The target is an archaeal Lrp/AsnC family transcriptional regulator.

Target sequence: MVDKKSAEIDRSDIEEAMKSYYQDEPVKALIGLKVDTKYTDEIAKAVSLYENIVDVYLVTGDMDLLLKGYFENFKVLKDFLVKEVPKITGVKETKTMQVVTTFKEDGKVIDI

Starting nanobody binder, numbered sequentially along the chain: DVQLVESGGGLVQPGGSLRLSCAASGDTDNIKNMGWYRQAPGKQRELVATISTAGSAYYADSVKGRFTISRDNAKNTVYLQMNSLRPEDTAVYYCNANALVDIFTSREYWGQGTLVTVSS

Backbone model:
């Protein structure tokens, strides 16, 4: 099956992201947290209490924790980042990546 | 960008008091948490206290009951009232803040530090 917009992948991907931002569409996000290492376990527990957060990993690299979350819409993601995360002692920095397209997940090819 | 400037450090006798101040300047509208860390010679930097924009405070166990953090959001200034000071409180005290650069990103900012010496 050929998507009539497949030849415009950059525009299609941007259009889907814009819909999520403005039109109450569900949002998947990967959220990196840089943390005070003395509070890593406590922070991991705190973020795990949020039903929107489906995975929490301790990772190597620039960030310390990586969260995957599903949010009903962009406003819910924004409220989590702006209102809820700052309540958690020891979170120093955040960096969030909204997922635009999922090509494969849990070992299953989805959209390639 | 956010700049943090501490003041109020100095030499004090055990049992004495000091009040530290930290003023934020620059892009201050999106500052969320502010607080204080300290680092004694040869030791790791440690959290002393934090305070949210709503005024919720957290204290390290070593300072509970002796130190009080407070904040004036209109002046973008955080204070640390340090009472009943002990020699083990001797350290460089650093102001700390985190601020939203945008809705997806927050950054941590530090001051240069102010020395507190508690000496009998």

All structures and outcomes here are computed predictions, and none has been checked by experiment.

## Trial 1: Position 53

Binder Thr53, in CDR2, has no stable target contact. What does Thr53 to Val do?

Result: It ranks about level with the start, which is retained. Valine makes no stable contact either, so the hydroxyl probably matters little in this pose.

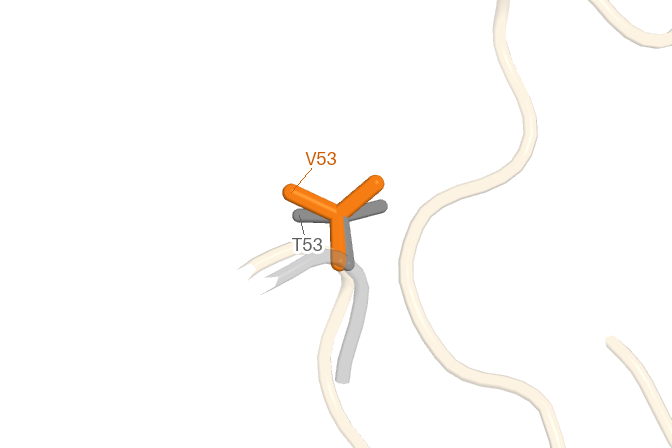
Thr53 to Val, old side chain gray and new orange, with no target residue (otherwise blue) near enough to draw. In every panel, a dashed line is a polar contact in that particular model; the text follows the consensus of the predictions, so the two can differ.

## Trial 2: Positions 58 and 100

Binder Tyr58 lies against target Tyr39 and Thr89, hydrogen-bonding to Tyr39, while CDR3's Leu100 touches target Val82. How do Tyr58 to Ile and Leu100 to Ala fare?

Result: The pair ranks higher and becomes the best design so far. Ile58 keeps both neighbors without the hydrogen bond, and Ala100 loses contact. Binder Asn33 and Ser52 gain hydrogen bonds to the backbone of target Gly90 and Lys87, respectively. Smaller side chains may let the binder settle differently, though neither mutation can be credited alone.

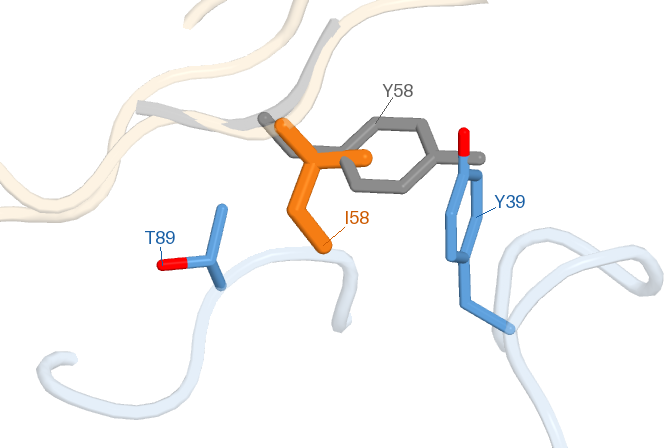
Tyr58 to Ile beside target Tyr39 and Thr89, with the old binder overlaid on the new pose.

## Trial 3: Position 58

Binder Ile58 touches target Tyr39 and Thr89. Does Ile58 to Leu matter?

Result: The ranking is essentially unchanged, and Ile58 stays. Leucine touches the same residues, suggesting that either hydrophobic shape fits.

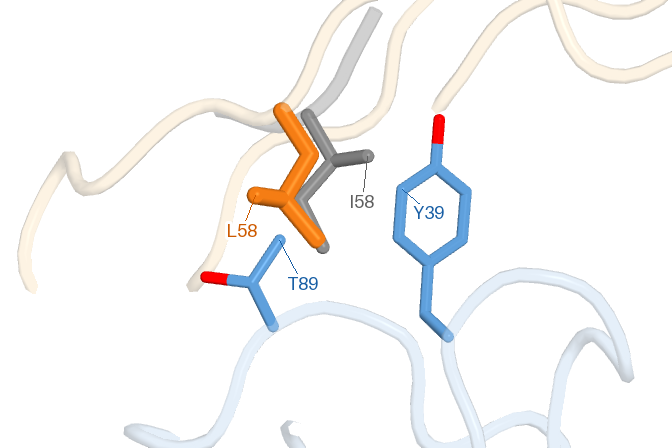
Ile58 to Leu beside target Tyr39 and Thr89.

## Trial 4: Position 54

Binder Ala54 rests against target Lys87. What follows from Ala54 to Tyr?

Result: It ranks far below the best design so far. Tyr54 finds no stable contact, and binder Asn33, Ser52 and Thr53 lose hydrogen bonds to the target backbone. The bulky ring probably unseats CDR2.

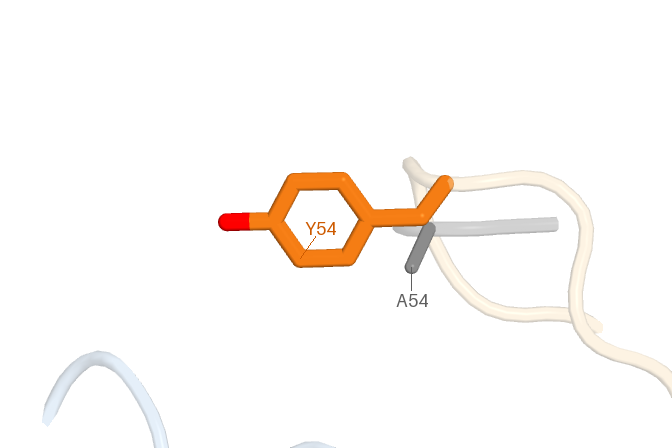
Ala54 to Tyr, with the old binder overlaid on the new pose and no target residue near enough to draw.

## Trial 5: Positions 51 and 103

Binder Ile51 grazes target Thr89, and Ile103 leans on target Lys78 in a helix. What about Ile51 to Phe with Ile103 to Met?

Result: The pair is far inferior by the score. The binder cannot be placed reliably, so contacts do not explain the drop.

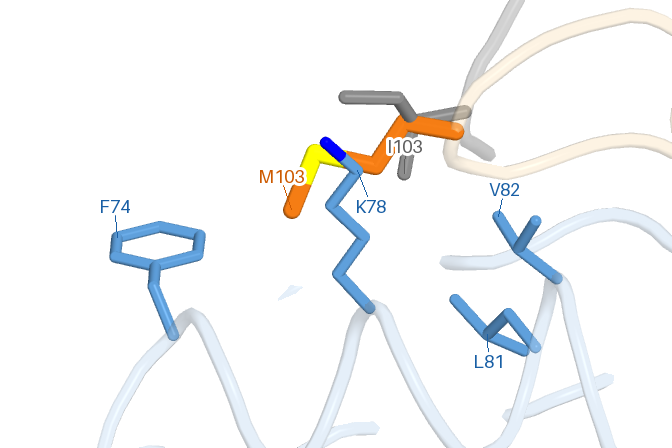
Ile103 to Met near target Phe74, Lys78, Leu81 and Val82.

## Trial 6: Position 52

Binder Ser52 touches target Lys87 and Thr89, hydrogen-bonding to the Lys87 backbone. How does Ser52 to Glu compare?

Result: It ranks much lower, with no dependable pose. Despite the nearby lysine, glutamate is probably too long, and its carboxylate cannot donate a hydrogen bond as serine can.

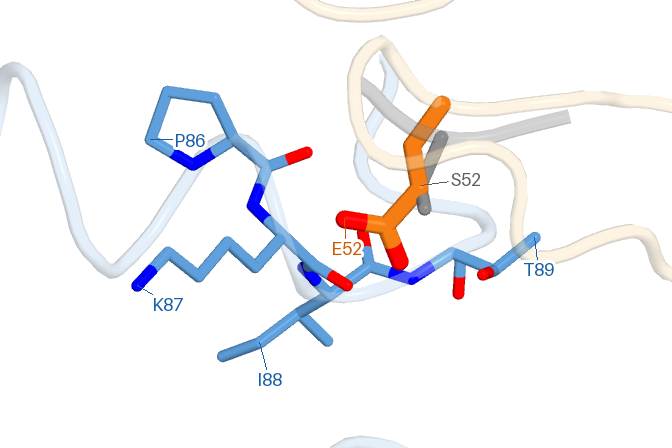
Ser52 to Glu, overlaid on the earlier pose, near target Lys87 and Thr89.

## Trial 7: Position 53

Binder Thr53 now touches target Pro86, bonding to its backbone through both main chain and side chain. What does Thr53 to Asp do?

Result: The variant is far inferior by the score, and its placement is uncertain. A negative charge facing a backbone carbonyl is a plausible cause. Valine was tolerated, but it is uncharged and was tried before this contact formed.

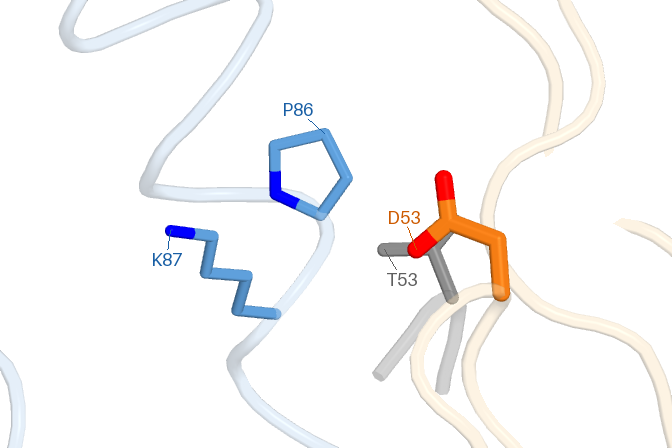
Thr53 to Asp, overlaid on the earlier pose, near target Pro86 and Lys87.

## Trial 8: Positions 50 and 106

Binder Thr50 touches target Thr89, while Ser106 hydrogen-bonds with the backbone and side chain of Thr94 in a target strand. How do Thr50 to Glu and Ser106 to His fare?

Result: They rank far lower, without a reliable pose. Either larger side chain could crowd a close contact.

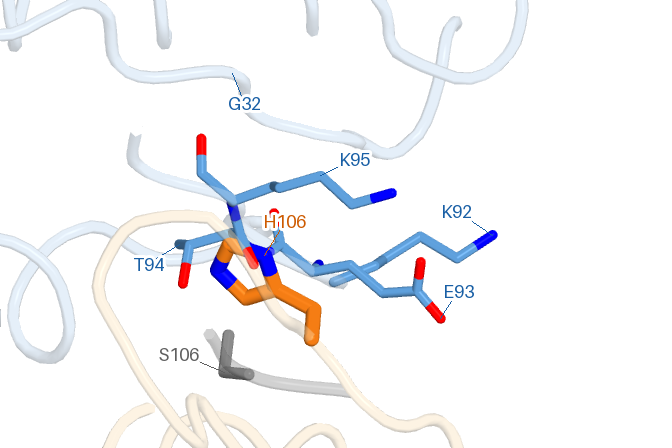
Ser106 to His, overlaid on the earlier pose, near target Glu93, Thr94 and Lys95.

## Trial 9: Positions 58 and 104

Binder Ile58 touches target Tyr39 and Thr89. Binder Phe104 meets target Phe74, Leu81 and Thr96, pairing backbones with Thr96. What do Ile58 to Leu and Phe104 to Trp do?

Result: They rank about even with the best design so far and are not kept. Leu58 retains its neighbors and Trp104 adds target Leu77 and Gln98, but binder Ile103 leaves target Lys78. Gain and loss may cancel.

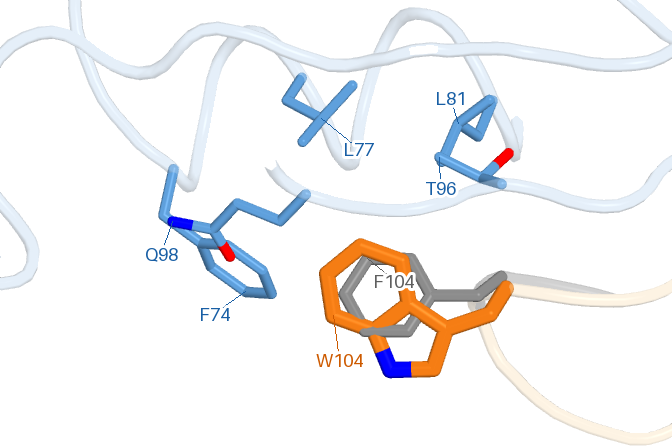
Phe104 to Trp among target Phe74, Leu77, Leu81, Thr96 and Gln98.

## Trial 10: Positions 52 and 53

Binder Ser52 and Thr53 hydrogen-bond to the backbone of target Lys87 and Pro86, respectively. What happens with Ser52 to Tyr and Thr53 to Glu?

Result: The design ranks much lower and has no trustworthy pose. Losing both small hydroxyl residues probably disrupts the fit against this backbone.

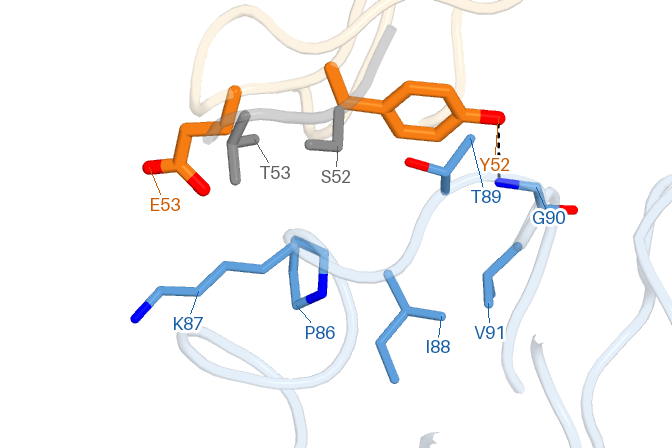
Ser52 to Tyr and Thr53 to Glu near target Pro86 through Val91.

## Trial 11: Position 104

Binder Phe104 sits against target Phe74, Leu81 and Thr96. Does Phe104 to Tyr change the ranking?

Result: It is comparable by the score, and Phe104 stays. Tyrosine hydrogen-bonds to target Gln98 but leaves Leu81, and binder Ser106 loses a bond to target Thr94. The site seems to accept various aromatic rings.

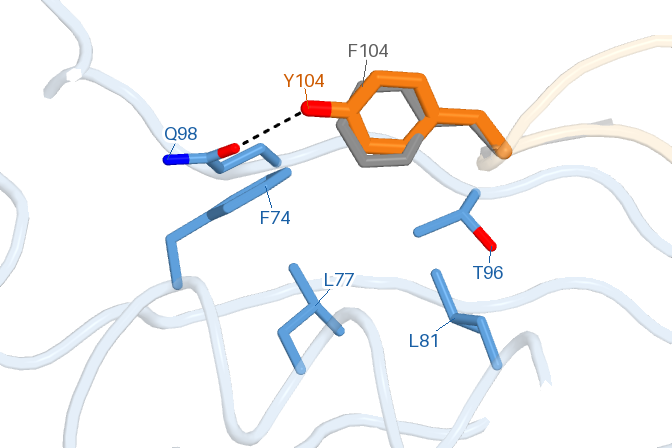
Phe104 to Tyr among target Phe74, Leu81, Thr96 and Gln98.

## Trial 12: Positions 104 and 108

Binder Phe104 contacts target Phe74, Leu81 and Thr96, while Glu108 forms a salt bridge with target Lys92 beside Glu93. How do Phe104 to Ile and Glu108 to Thr fare?

Result: They are far inferior by the score, leaving the pose unresolved. Loss of the ring, the salt bridge or both may be responsible.

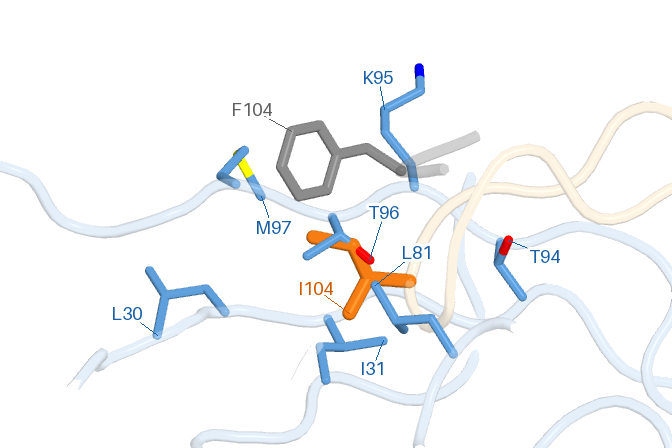
Phe104 to Ile, overlaid on the earlier pose, near target Leu81, Thr94 and Thr96.

## Trial 13: Positions 58 and 108

Binder Ile58 touches target Tyr39 and Thr89, and Glu108 pairs with target Lys92 near the like-charged Glu93. What about Ile58 to Val with Glu108 to Gln?

Result: The pair ranks far lower, with no reliable placement. As in trial 12, the salt bridge may be worth more than relief from repulsion, although valine's shorter reach could also contribute.

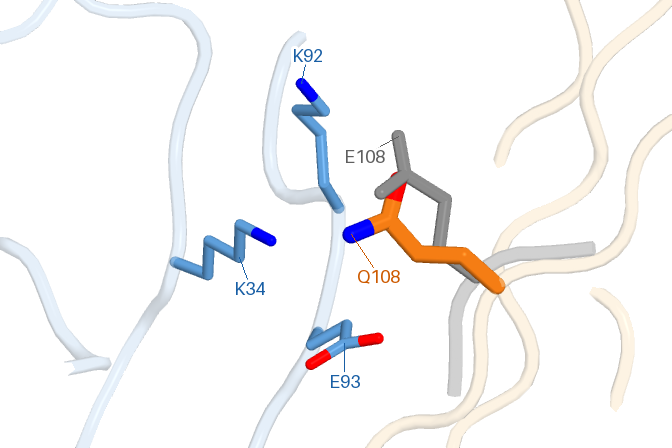
Glu108 to Gln, overlaid on the earlier pose, near target Lys34, Lys92 and Glu93.

## Trial 14: Positions 28 and 56

Binder Thr28, in CDR1, has no stable contact, and the Ser56 backbone hydrogen-bonds to target Thr89. What do Thr28 to Val and Ser56 to Gly do?

Result: The design is superior by the score, and both mutations carry forward. Val28 stays out of contact, Gly56 keeps the bond, and binder Ser52 gains one to target Thr89. Glycine may ease the CDR2 turn, but its effect is not isolated.

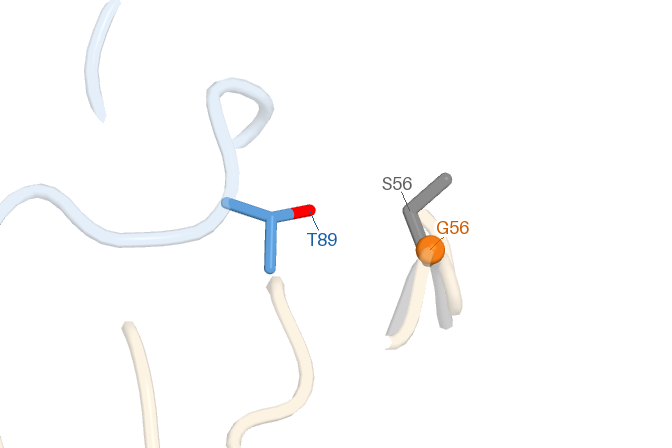
Ser56 to Gly beside target Thr89.

## Trial 15: Position 32

Binder Lys32, in CDR1, rests on target Pro86. How does Lys32 to Asn compare?

Result: It ranks higher and becomes the best design so far. Asn32 still touches Pro86. Binder Asn33, Ile58 and Asn98 gain contacts with target Thr89, Glu42 and Val91, respectively, while binder Tyr59 loses a backbone hydrogen bond to target Tyr39. A shorter, neutral side chain may permit a closer fit.

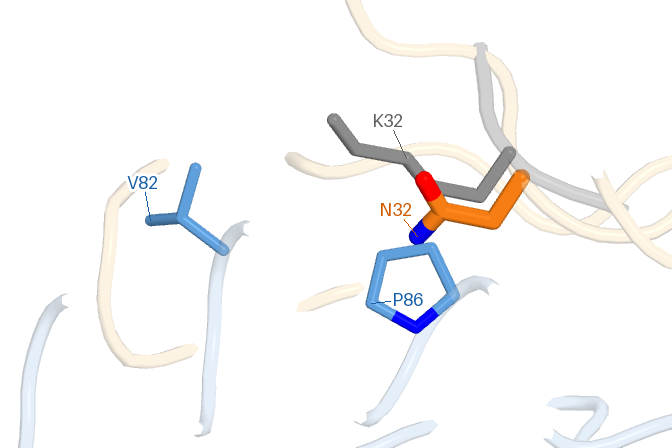
Lys32 to Asn near target Val82 and Pro86.

## Trial 16: Positions 51 and 52

Binder Ile51 brushes target Thr89, and Ser52 bonds to the backbone of target Lys87. What follows from Ile51 to Leu and Ser52 to Arg?

Result: They rank much lower, and the pose is uncertain. Crowding at position 52 would fit trials 6 and 10, though Leu51 may contribute.

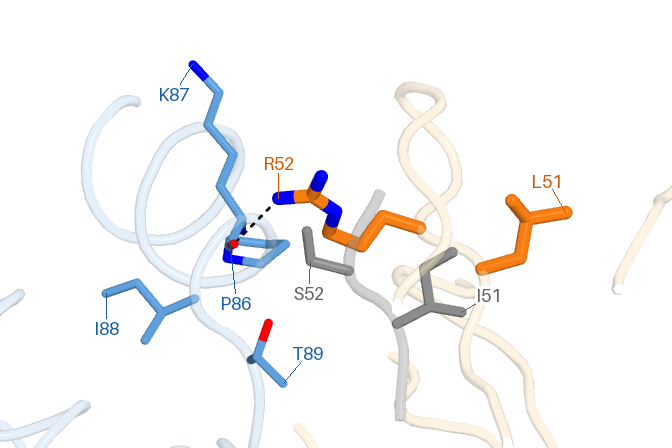
Ser52 to Arg and Ile51 to Leu near target Pro86 through Thr89.

## Trial 17: Position 107

Binder Arg107 only skims target Lys92 and Glu93. Does Arg107 to Glu matter?

Result: The ranking hardly moves, and Arg107 stays. Glu107 is similarly peripheral, which may explain the tolerance, although binder Glu108 loses packing and a hydrogen bond with target Glu93.

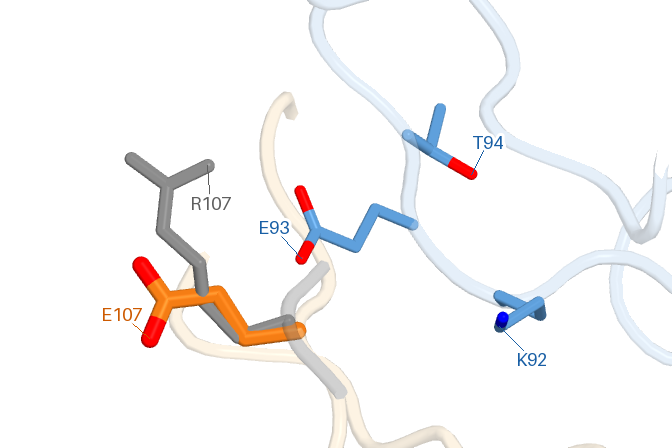
Arg107 to Glu near target Lys92, Glu93 and Thr94.

## Trial 18: Positions 53 and 58

Binder Thr53 bonds to target Pro86, and Ile58 touches target Tyr39, Glu42 and Thr89. How do Thr53 to Tyr and Ile58 to Tyr fare?

Result: They are far inferior by the score, with no dependable pose. The start accommodated Tyr58, so bulk at 53 is a likely cause, but either ring could disturb the present fit.

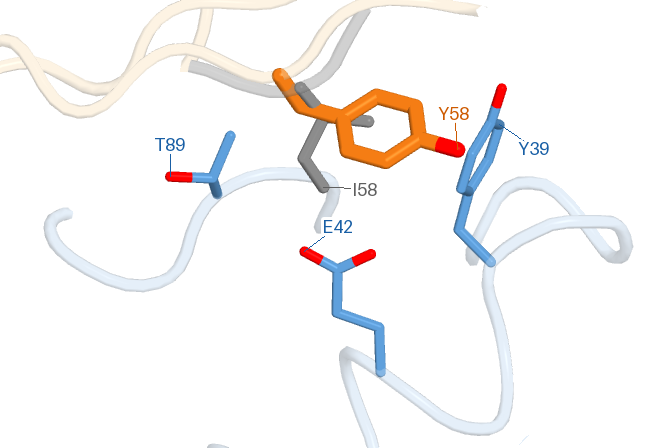
Ile58 to Tyr, overlaid on the earlier pose, near target Tyr39, Glu42 and Thr89.

## What the predictions favor

The best design overall comes from trial 15 and ranks far higher than the start. It carries Thr28 to Val, Lys32 to Asn, Ser56 to Gly, Tyr58 to Ile and Leu100 to Ala, and its interface is confidently predicted.

Final sequence: DVQLVESGGGLVQPGGSLRLSCAASGDVDNINNMGWYRQAPGKQRELVATISTAGGAIYADSVKGRFTISRDNAKNTVYLQMNSLRPEDTAVYYCNANAAVDIFTSREYWGQGTLVTVSS

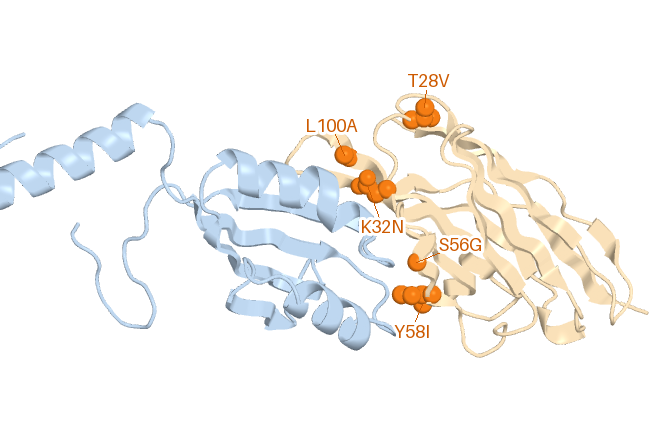
The final complex, target pale blue and binder pale orange, with side chains that differ from the start as orange spheres.

Along target Pro86 to Gly90, the predictions favor compact binder residues: Asn33, Ser52 and Thr53 to hydrogen-bond with the backbone, and Asn32, Ala54 and Gly56 alongside. Isoleucine or leucine at binder position 58 suits target Tyr39, which framework Leu47 also touches.

In CDR3, they favor an aromatic residue at 104 against target Phe74, with the backbones of 104 and Ser106 paired to target Thr96 and Thr94. Binder Ile103 and Asn98 add contacts with target Lys78 and Val91. Keeping binder Glu108 opposite target Lys92 appears preferable, though it was never changed alone.

The main things to avoid are bulky or charged side chains at binder positions 52 and 53, and a large ring at 54.